Nanobody mutations against a Class GN sortase

The target is a Class GN sortase from Gammaproteobacteria: MKKPLRENRKPRLWGGMILGIAMGVAAWQFSQGQEVYIQAWLAHGLLHTAWVRTQASGHHVKPWPGANTWPLARLSVPHLNVDQIVLARAGEGMSAFALGHSDSSVLPGELGNSVLNAPHRDTFFSFLKRLKEGDTLVLESLGSGRWHYQVSLVRVVYRTETYWVQPSLNRRLTLVSCYPCTEGEDGRRFIVIAEEIERMA

The starting nanobody, numbered sequentially along its chain: QVQLQESGGGLVQPGGSLRLSCAASGFPFDDFWMSWVRQAPGEGREWVSTINWDGENTYYADSVKGRFTIARDNVKNTLYLLMDSLKSDDTAVYYCARLVHGKPGAYYWGQGTQVTVSS

All structures and binding effects described here are inferred by computation, not measured.

1. What does Ser35Gly, in the binder's CDR1, do? Prediction: a large loss against the starting design, which remains the current lead. Ser35 has no stable contact with the target, yet the mutant cannot be placed reliably, so contacts do not explain the result. Glycine may loosen the backbone that supports the loop.

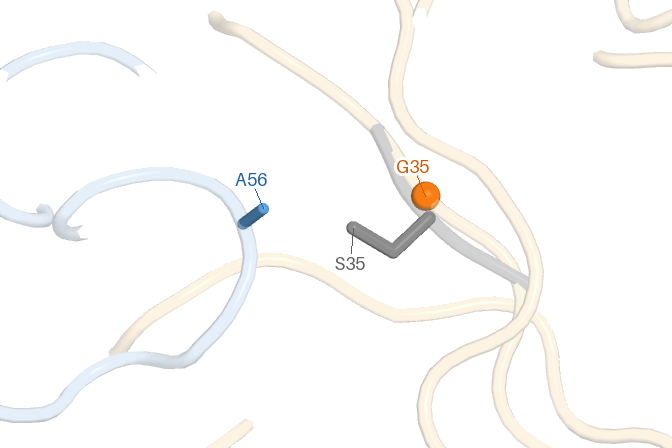
Ser35Gly is shown near target Ala56, with the old side chain gray, the new one orange and target residues blue. Throughout, dashed lines are the polar contacts of just the one model drawn; a bond that most other predictions lack is treated as absent in the text.

2. How does Pro28Tyr/Trp33Leu/Pro104His, spanning CDR1 and CDR3, fare? Prediction: it ranks far worse, with no dependable binding position. In the lead, Trp33 rests against target Val52 and Gln55, while Pro28 only grazes target Arg199, and Pro104 target Gly58 and His60. Losing the broad indole ring is a plausible cause, but so is losing two backbone-stiffening prolines.

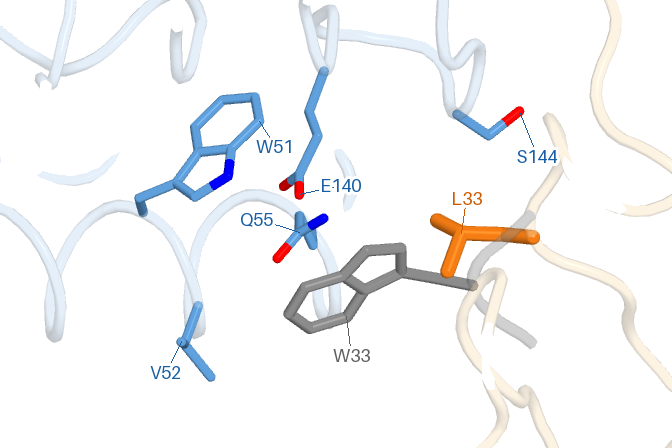
Trp33Leu is shown with target Trp51, Val52, Gln55, Glu140 and Ser144.

3. What follows from Trp53His in CDR2? Prediction: the mutant ranks worse. Trp53 lies against the target's strand residues Glu140 and Arg146. Histidine hydrogen-bonds to both but packs only against Arg146, and binder Arg98 loses its bond to the backbone of target Gly143. The polar bonds apparently do not make up for the smaller ring.

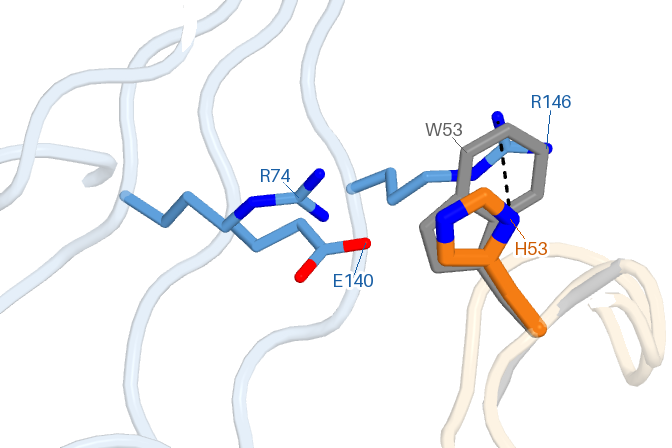
Trp53His is shown with target Arg74, Glu140 and Arg146, the old binder overlaid on the new pose.

4. What about Trp33Ser/Leu99Arg/His101Arg, in CDR1 and CDR3? Prediction: a large loss, and no convincing complex forms. Serine removes the Trp33 ring. In the lead, Leu99 nestles against target Gln55, Gly58 and Leu142, while His101 hydrogen-bonds to target Glu110 and the backbone of Leu142 and Gly143. Two long, charged arginines may fit poorly here, though no single mutation can be blamed.

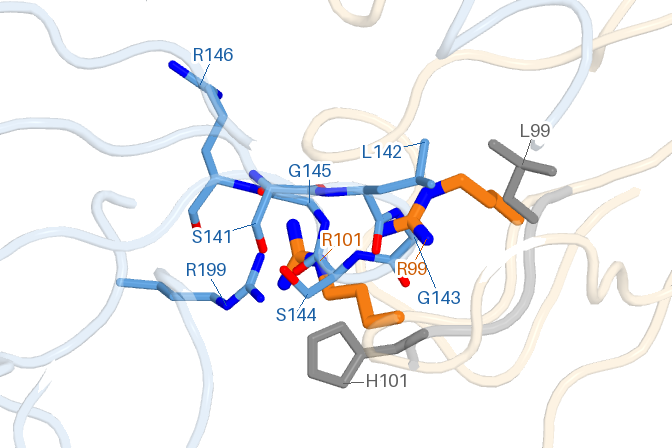
Leu99Arg/His101Arg is overlaid on the earlier pose, beside target Ser141 through Arg146 and Arg199.

5. How does Tyr59Asp in CDR2 compare? Prediction: it ranks better and becomes the current lead. Aspartate keeps tyrosine's contact with target Val52 and adds a salt bridge to target Arg53, a likely source of the gain. Binder Trp33 and Asn57 also gain contacts with target Trp51 and Val52, respectively, although binder Arg98 and His101 lose their hydrogen bonds to target Gly143.

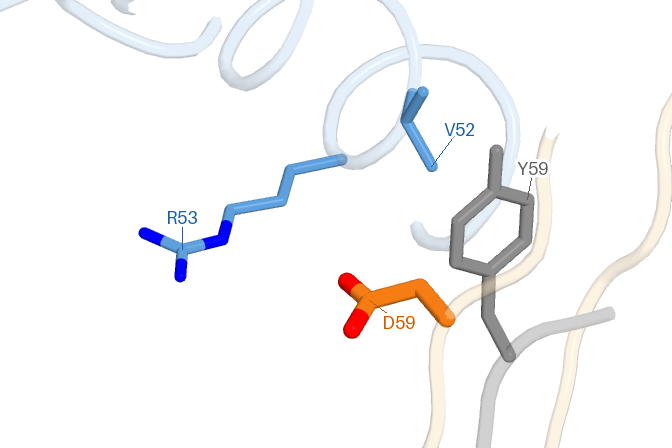
Tyr59Asp is shown with target Val52 and Arg53.

6. What happens with Tyr107Lys in CDR3? Prediction: the mutant ranks far worse. Tyr107 hydrogen-bonds to the backbone of target Ala56, near the end of a helix. With lysine, the binder finds no reliable placement, suggesting that a flexible, positive chain is a poor substitute for the ring.

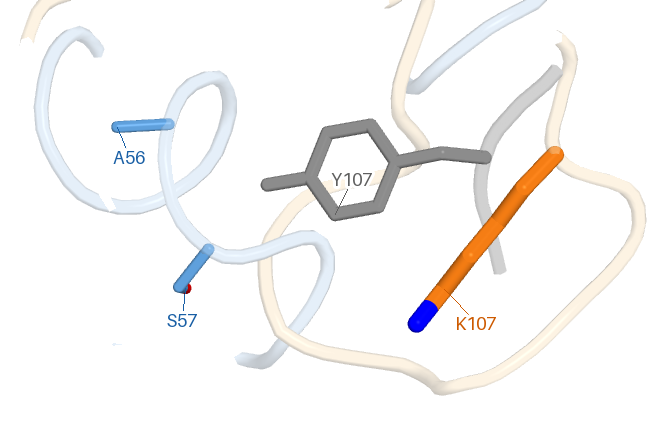
Tyr107Lys is overlaid on the earlier pose, beside target Ala56 and Ser57.

7. Does Asp31Asn in CDR1 make a difference? Prediction: essentially no change, so the lead keeps Asp31. Aspartate forms salt bridges with target Arg146 and Arg199. Neutral asparagine gives these up but hydrogen-bonds to Arg146 through both side chain and backbone, which may compensate. Binder Trp33 also loses its contact with target Trp51.

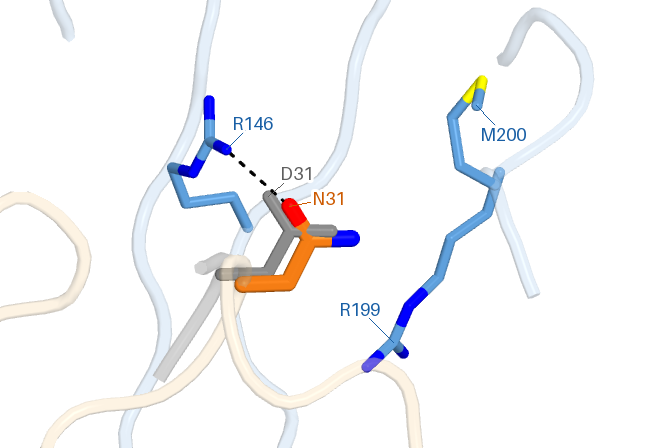
Asp31Asn is shown with target Arg146, Arg199 and Met200.

8. What does Trp53Ser do in CDR2? Prediction: it is expected to impair binding greatly. In the lead, Trp53 covers target Glu140 and Arg146 and hydrogen-bonds to Glu140, whereas the serine mutant has no trustworthy pose. Together with the milder loss for histidine, this suggests that the position needs a sizeable ring.

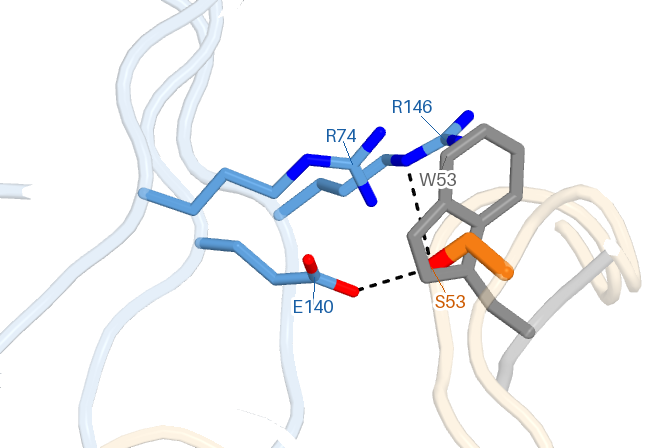
Trp53Ser is shown with target Arg74, Glu140 and Arg146.

9. How does Thr50Val/His101Met/Tyr107Glu, in CDR2 and CDR3, rank? Prediction: far worse, with its placement left uncertain. In the lead, Thr50 touches target Ala56, Tyr107 bonds to that residue's backbone, and His101 bonds to target Glu110 and the Leu142 backbone. Methionine cannot reproduce histidine's side-chain bonds, and glutamate replaces a ring with a charge, but the separate effects are unresolved.

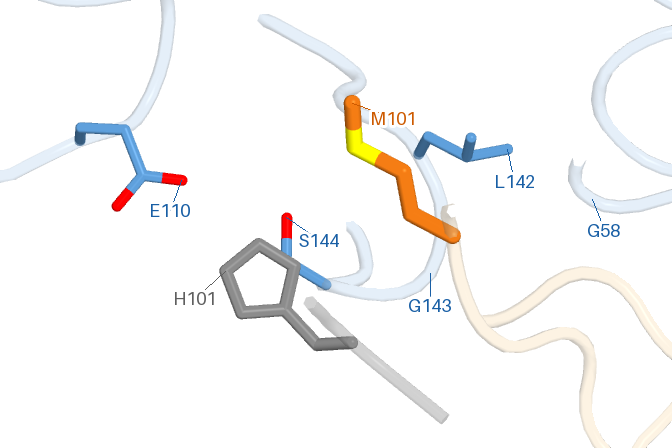
His101Met is overlaid on the earlier pose, beside target Gly58, Glu110 and Leu142 through Ser144.

10. What follows from Tyr107Phe in CDR3? Prediction: a gain, carried forward with Asp59 in the current lead. Removing the hydroxyl ends the bond to target Ala56, and the ring now sits against target Ser57. Binder Asn57 loses contact with target Val52, and binder His101 its bond to target Leu142. Given the lysine result, the ring seems to matter more than the hydroxyl.

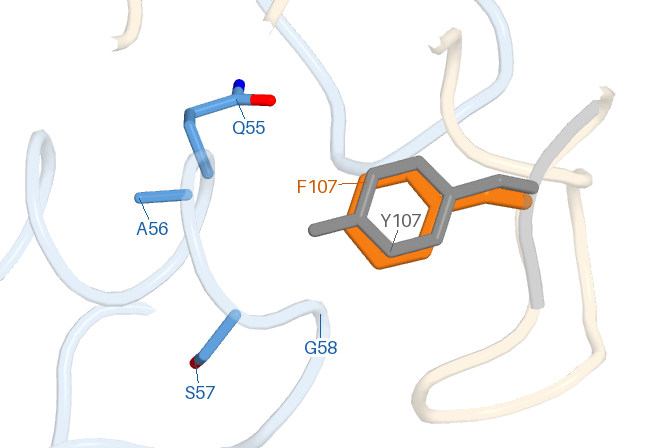
Tyr107Phe is shown with target Gln55, Ala56, Ser57 and Gly58.

11. What does His101Arg in CDR3 do by itself? Prediction: a large loss. Arginine stays against target Gly143 and Ser144, adds a backbone bond to Gly143 and reaches target Trp147. However, it loses the hydrogen bond to target Glu110 and brings its positive charge near target Arg171. These costs probably outweigh the added contacts.

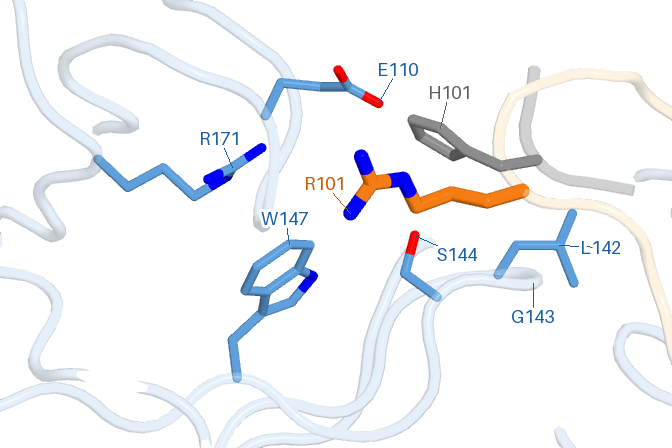
His101Arg is shown with target Glu110, Gly143, Ser144, Trp147 and Arg171.

12. How does Asp31Asn fare now that the binder carries Phe107? Prediction: it ranks about the same and is not kept. Asparagine still touches target Arg146 and hydrogen-bonds to it, but loses the backbone pairing there and the salt bridges to target Arg146 and Arg199. The charge at this CDR1 position appears dispensable when a polar contact remains.

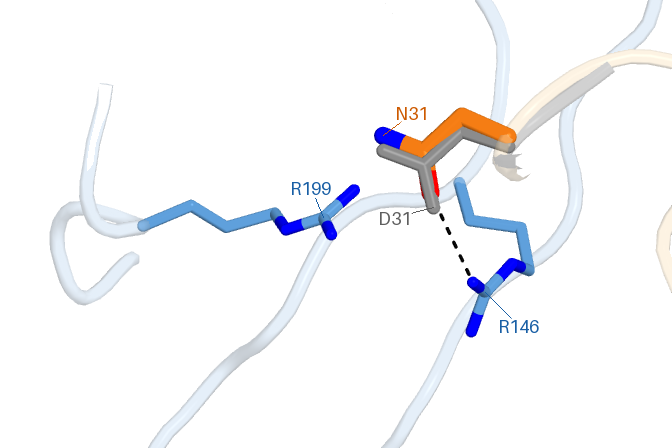
Asp31Asn is shown with target Arg146 and Arg199.

13. What about Phe32His in CDR1? Prediction: the mutant ranks far worse. Phe32 lies across the target loop at Ser144 and Gly145, while histidine touches only Gly145. A nonpolar ring may cover this stretch better than a smaller, polar one. Elsewhere, binder Asp59 and Leu99 gain packing, but binder Lys65 approaches the similarly charged target Arg53.

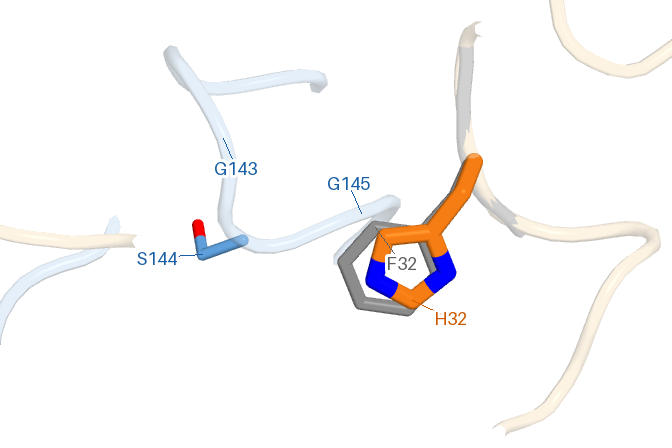
Phe32His is shown with target Gly143, Ser144 and Gly145.

14. How does Trp53Tyr/Asn57Glu/Asp59Tyr, all in CDR2, compare? Prediction: it is expected to improve binding and becomes the current lead. Tyr53 preserves the packing against target Glu140 and Arg146. Where Asn57 only brushes target Val52, Glu57 hydrogen-bonds to target His48 and forms a salt bridge with target Arg74. The restored Tyr59 keeps the Val52 contact and both packs against and bonds to His48, while binder Thr50 leaves target Ala56. The new links may explain why tyrosine now suits a position where aspartate earlier ranks better, but no mutation earns the credit alone.

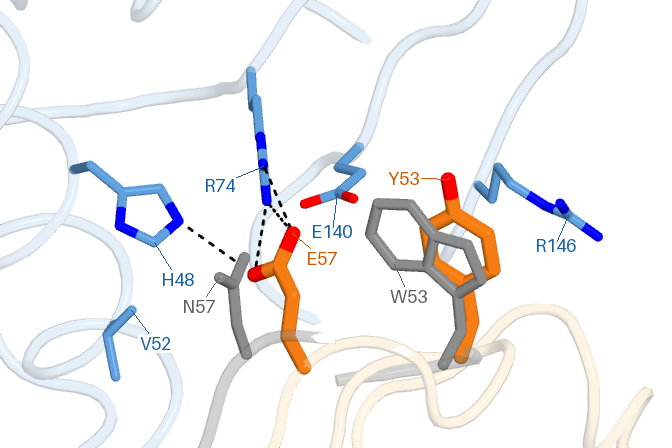
Trp53Tyr/Asn57Glu is shown with target His48, Val52, Arg74, Glu140 and Arg146.

15. What happens with Trp33Tyr/Glu57Tyr/Phe107Tyr, one mutation in each CDR? Prediction: a large loss. Tyr33 retains tryptophan's contacts with target Val52, Gln55 and Glu140, but not Trp51. Tyr57 gives up the links to target His48 and Arg74, and Tyr107 trades packing at target Ser57 for the Ala56 backbone bond. Binder Tyr59 also loses its bond to target His48, and binder Asp30 its salt bridge to target Arg199. Several of these changes may contribute.

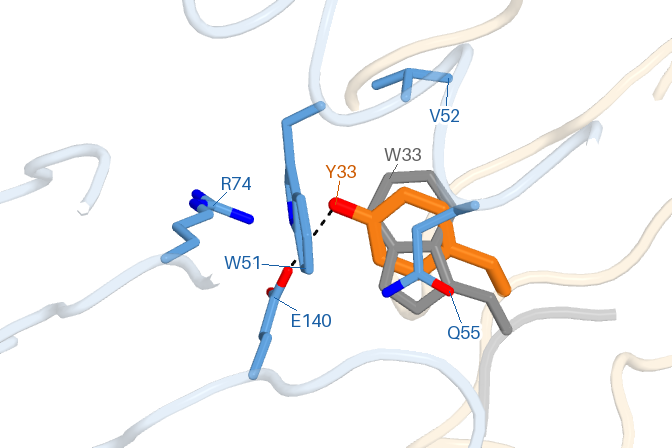
Trp33Tyr is shown with target Trp51, Val52, Gln55, Arg74 and Glu140.

16. What does Tyr53Arg do in CDR2? Prediction: it ranks far worse. Arginine keeps the packing and adds a salt bridge to target Glu140, but sits beside the positive target Arg146. Binder Asp30 and Asp31 lose their backbone bonds to Arg146, and Asp30 its salt bridge to target Arg199. Repulsion may therefore unsettle neighbouring CDR1 as well.

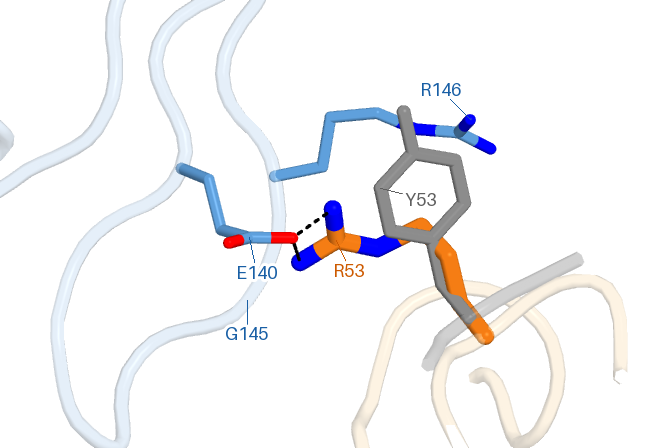
Tyr53Arg is shown with target Glu140, Gly145 and Arg146.

17. How does Trp33Tyr/His101Arg/Phe107Ala, in CDR1 and CDR3, fare? Prediction: a large loss, with the binder shifting position. Tyr33 loses target Trp51 and Val52 while gaining a bond to target Arg74, and Ala107 no longer reaches target Ser57. Arg101 forms a salt bridge with target Glu110 but again lies near target Arg171, and binder Glu57 approaches the negative target Asp83. His101Arg ranks far worse alone in an earlier lead, so it probably contributes here.

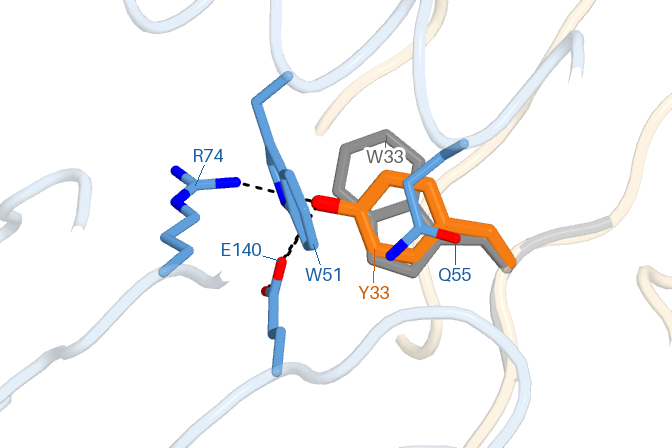
Trp33Tyr is shown with target Trp51, Gln55, Arg74 and Glu140, the old binder overlaid on the new pose.

The best design overall is mutant 14, which ranks far better than the start and has a confidently predicted interface. Its net mutations are Trp53Tyr/Asn57Glu/Tyr107Phe, since position 59 returns to tyrosine.

Its sequence: QVQLQESGGGLVQPGGSLRLSCAASGFPFDDFWMSWVRQAPGEGREWVSTINYDGEETYYADSVKGRFTIARDNVKNTLYLLMDSLKSDDTAVYYCARLVHGKPGAFYWGQGTQVTVSS

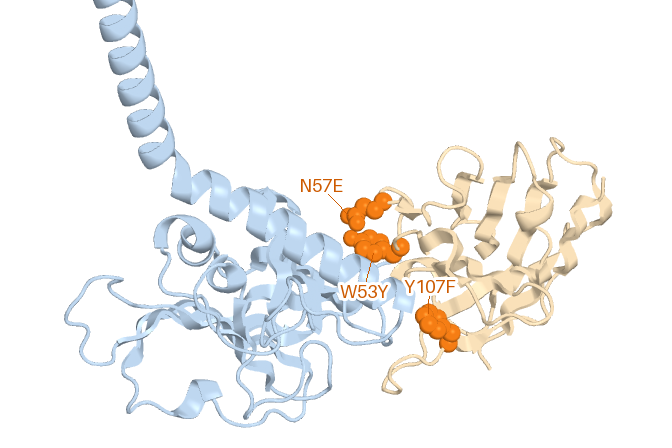
The final complex is shown with the target pale blue, the binder pale orange and side chains that differ from the start as orange spheres.

For this target, the predictions favor a binder with an aromatic face and well-placed polar groups. They favor Phe32 against the target's Ser144 and Gly145, Trp33 spanning the target's Trp51 helix and Glu140, tyrosine or tryptophan at 53 over target Glu140 and Arg146, and phenylalanine at 107 beside target Ser57. Binder Glu57 and Tyr59, favored in combination with Tyr53, extend the interface to target His48 and Arg74. Binder His101 suits target Glu110 and the loop around Gly143, and position 31 accepts aspartate or asparagine. Binder Leu99 supplies nonpolar packing, though it is never tested alone.

The predictions disfavor arginine at binder positions 53 and 101, where target arginines lie close, as well as lysine at 107, smaller polar side chains at 32 or 53, and glycine at 35. An added hydrogen bond or salt bridge is not expected to help if it costs aromatic packing or brings like charges together.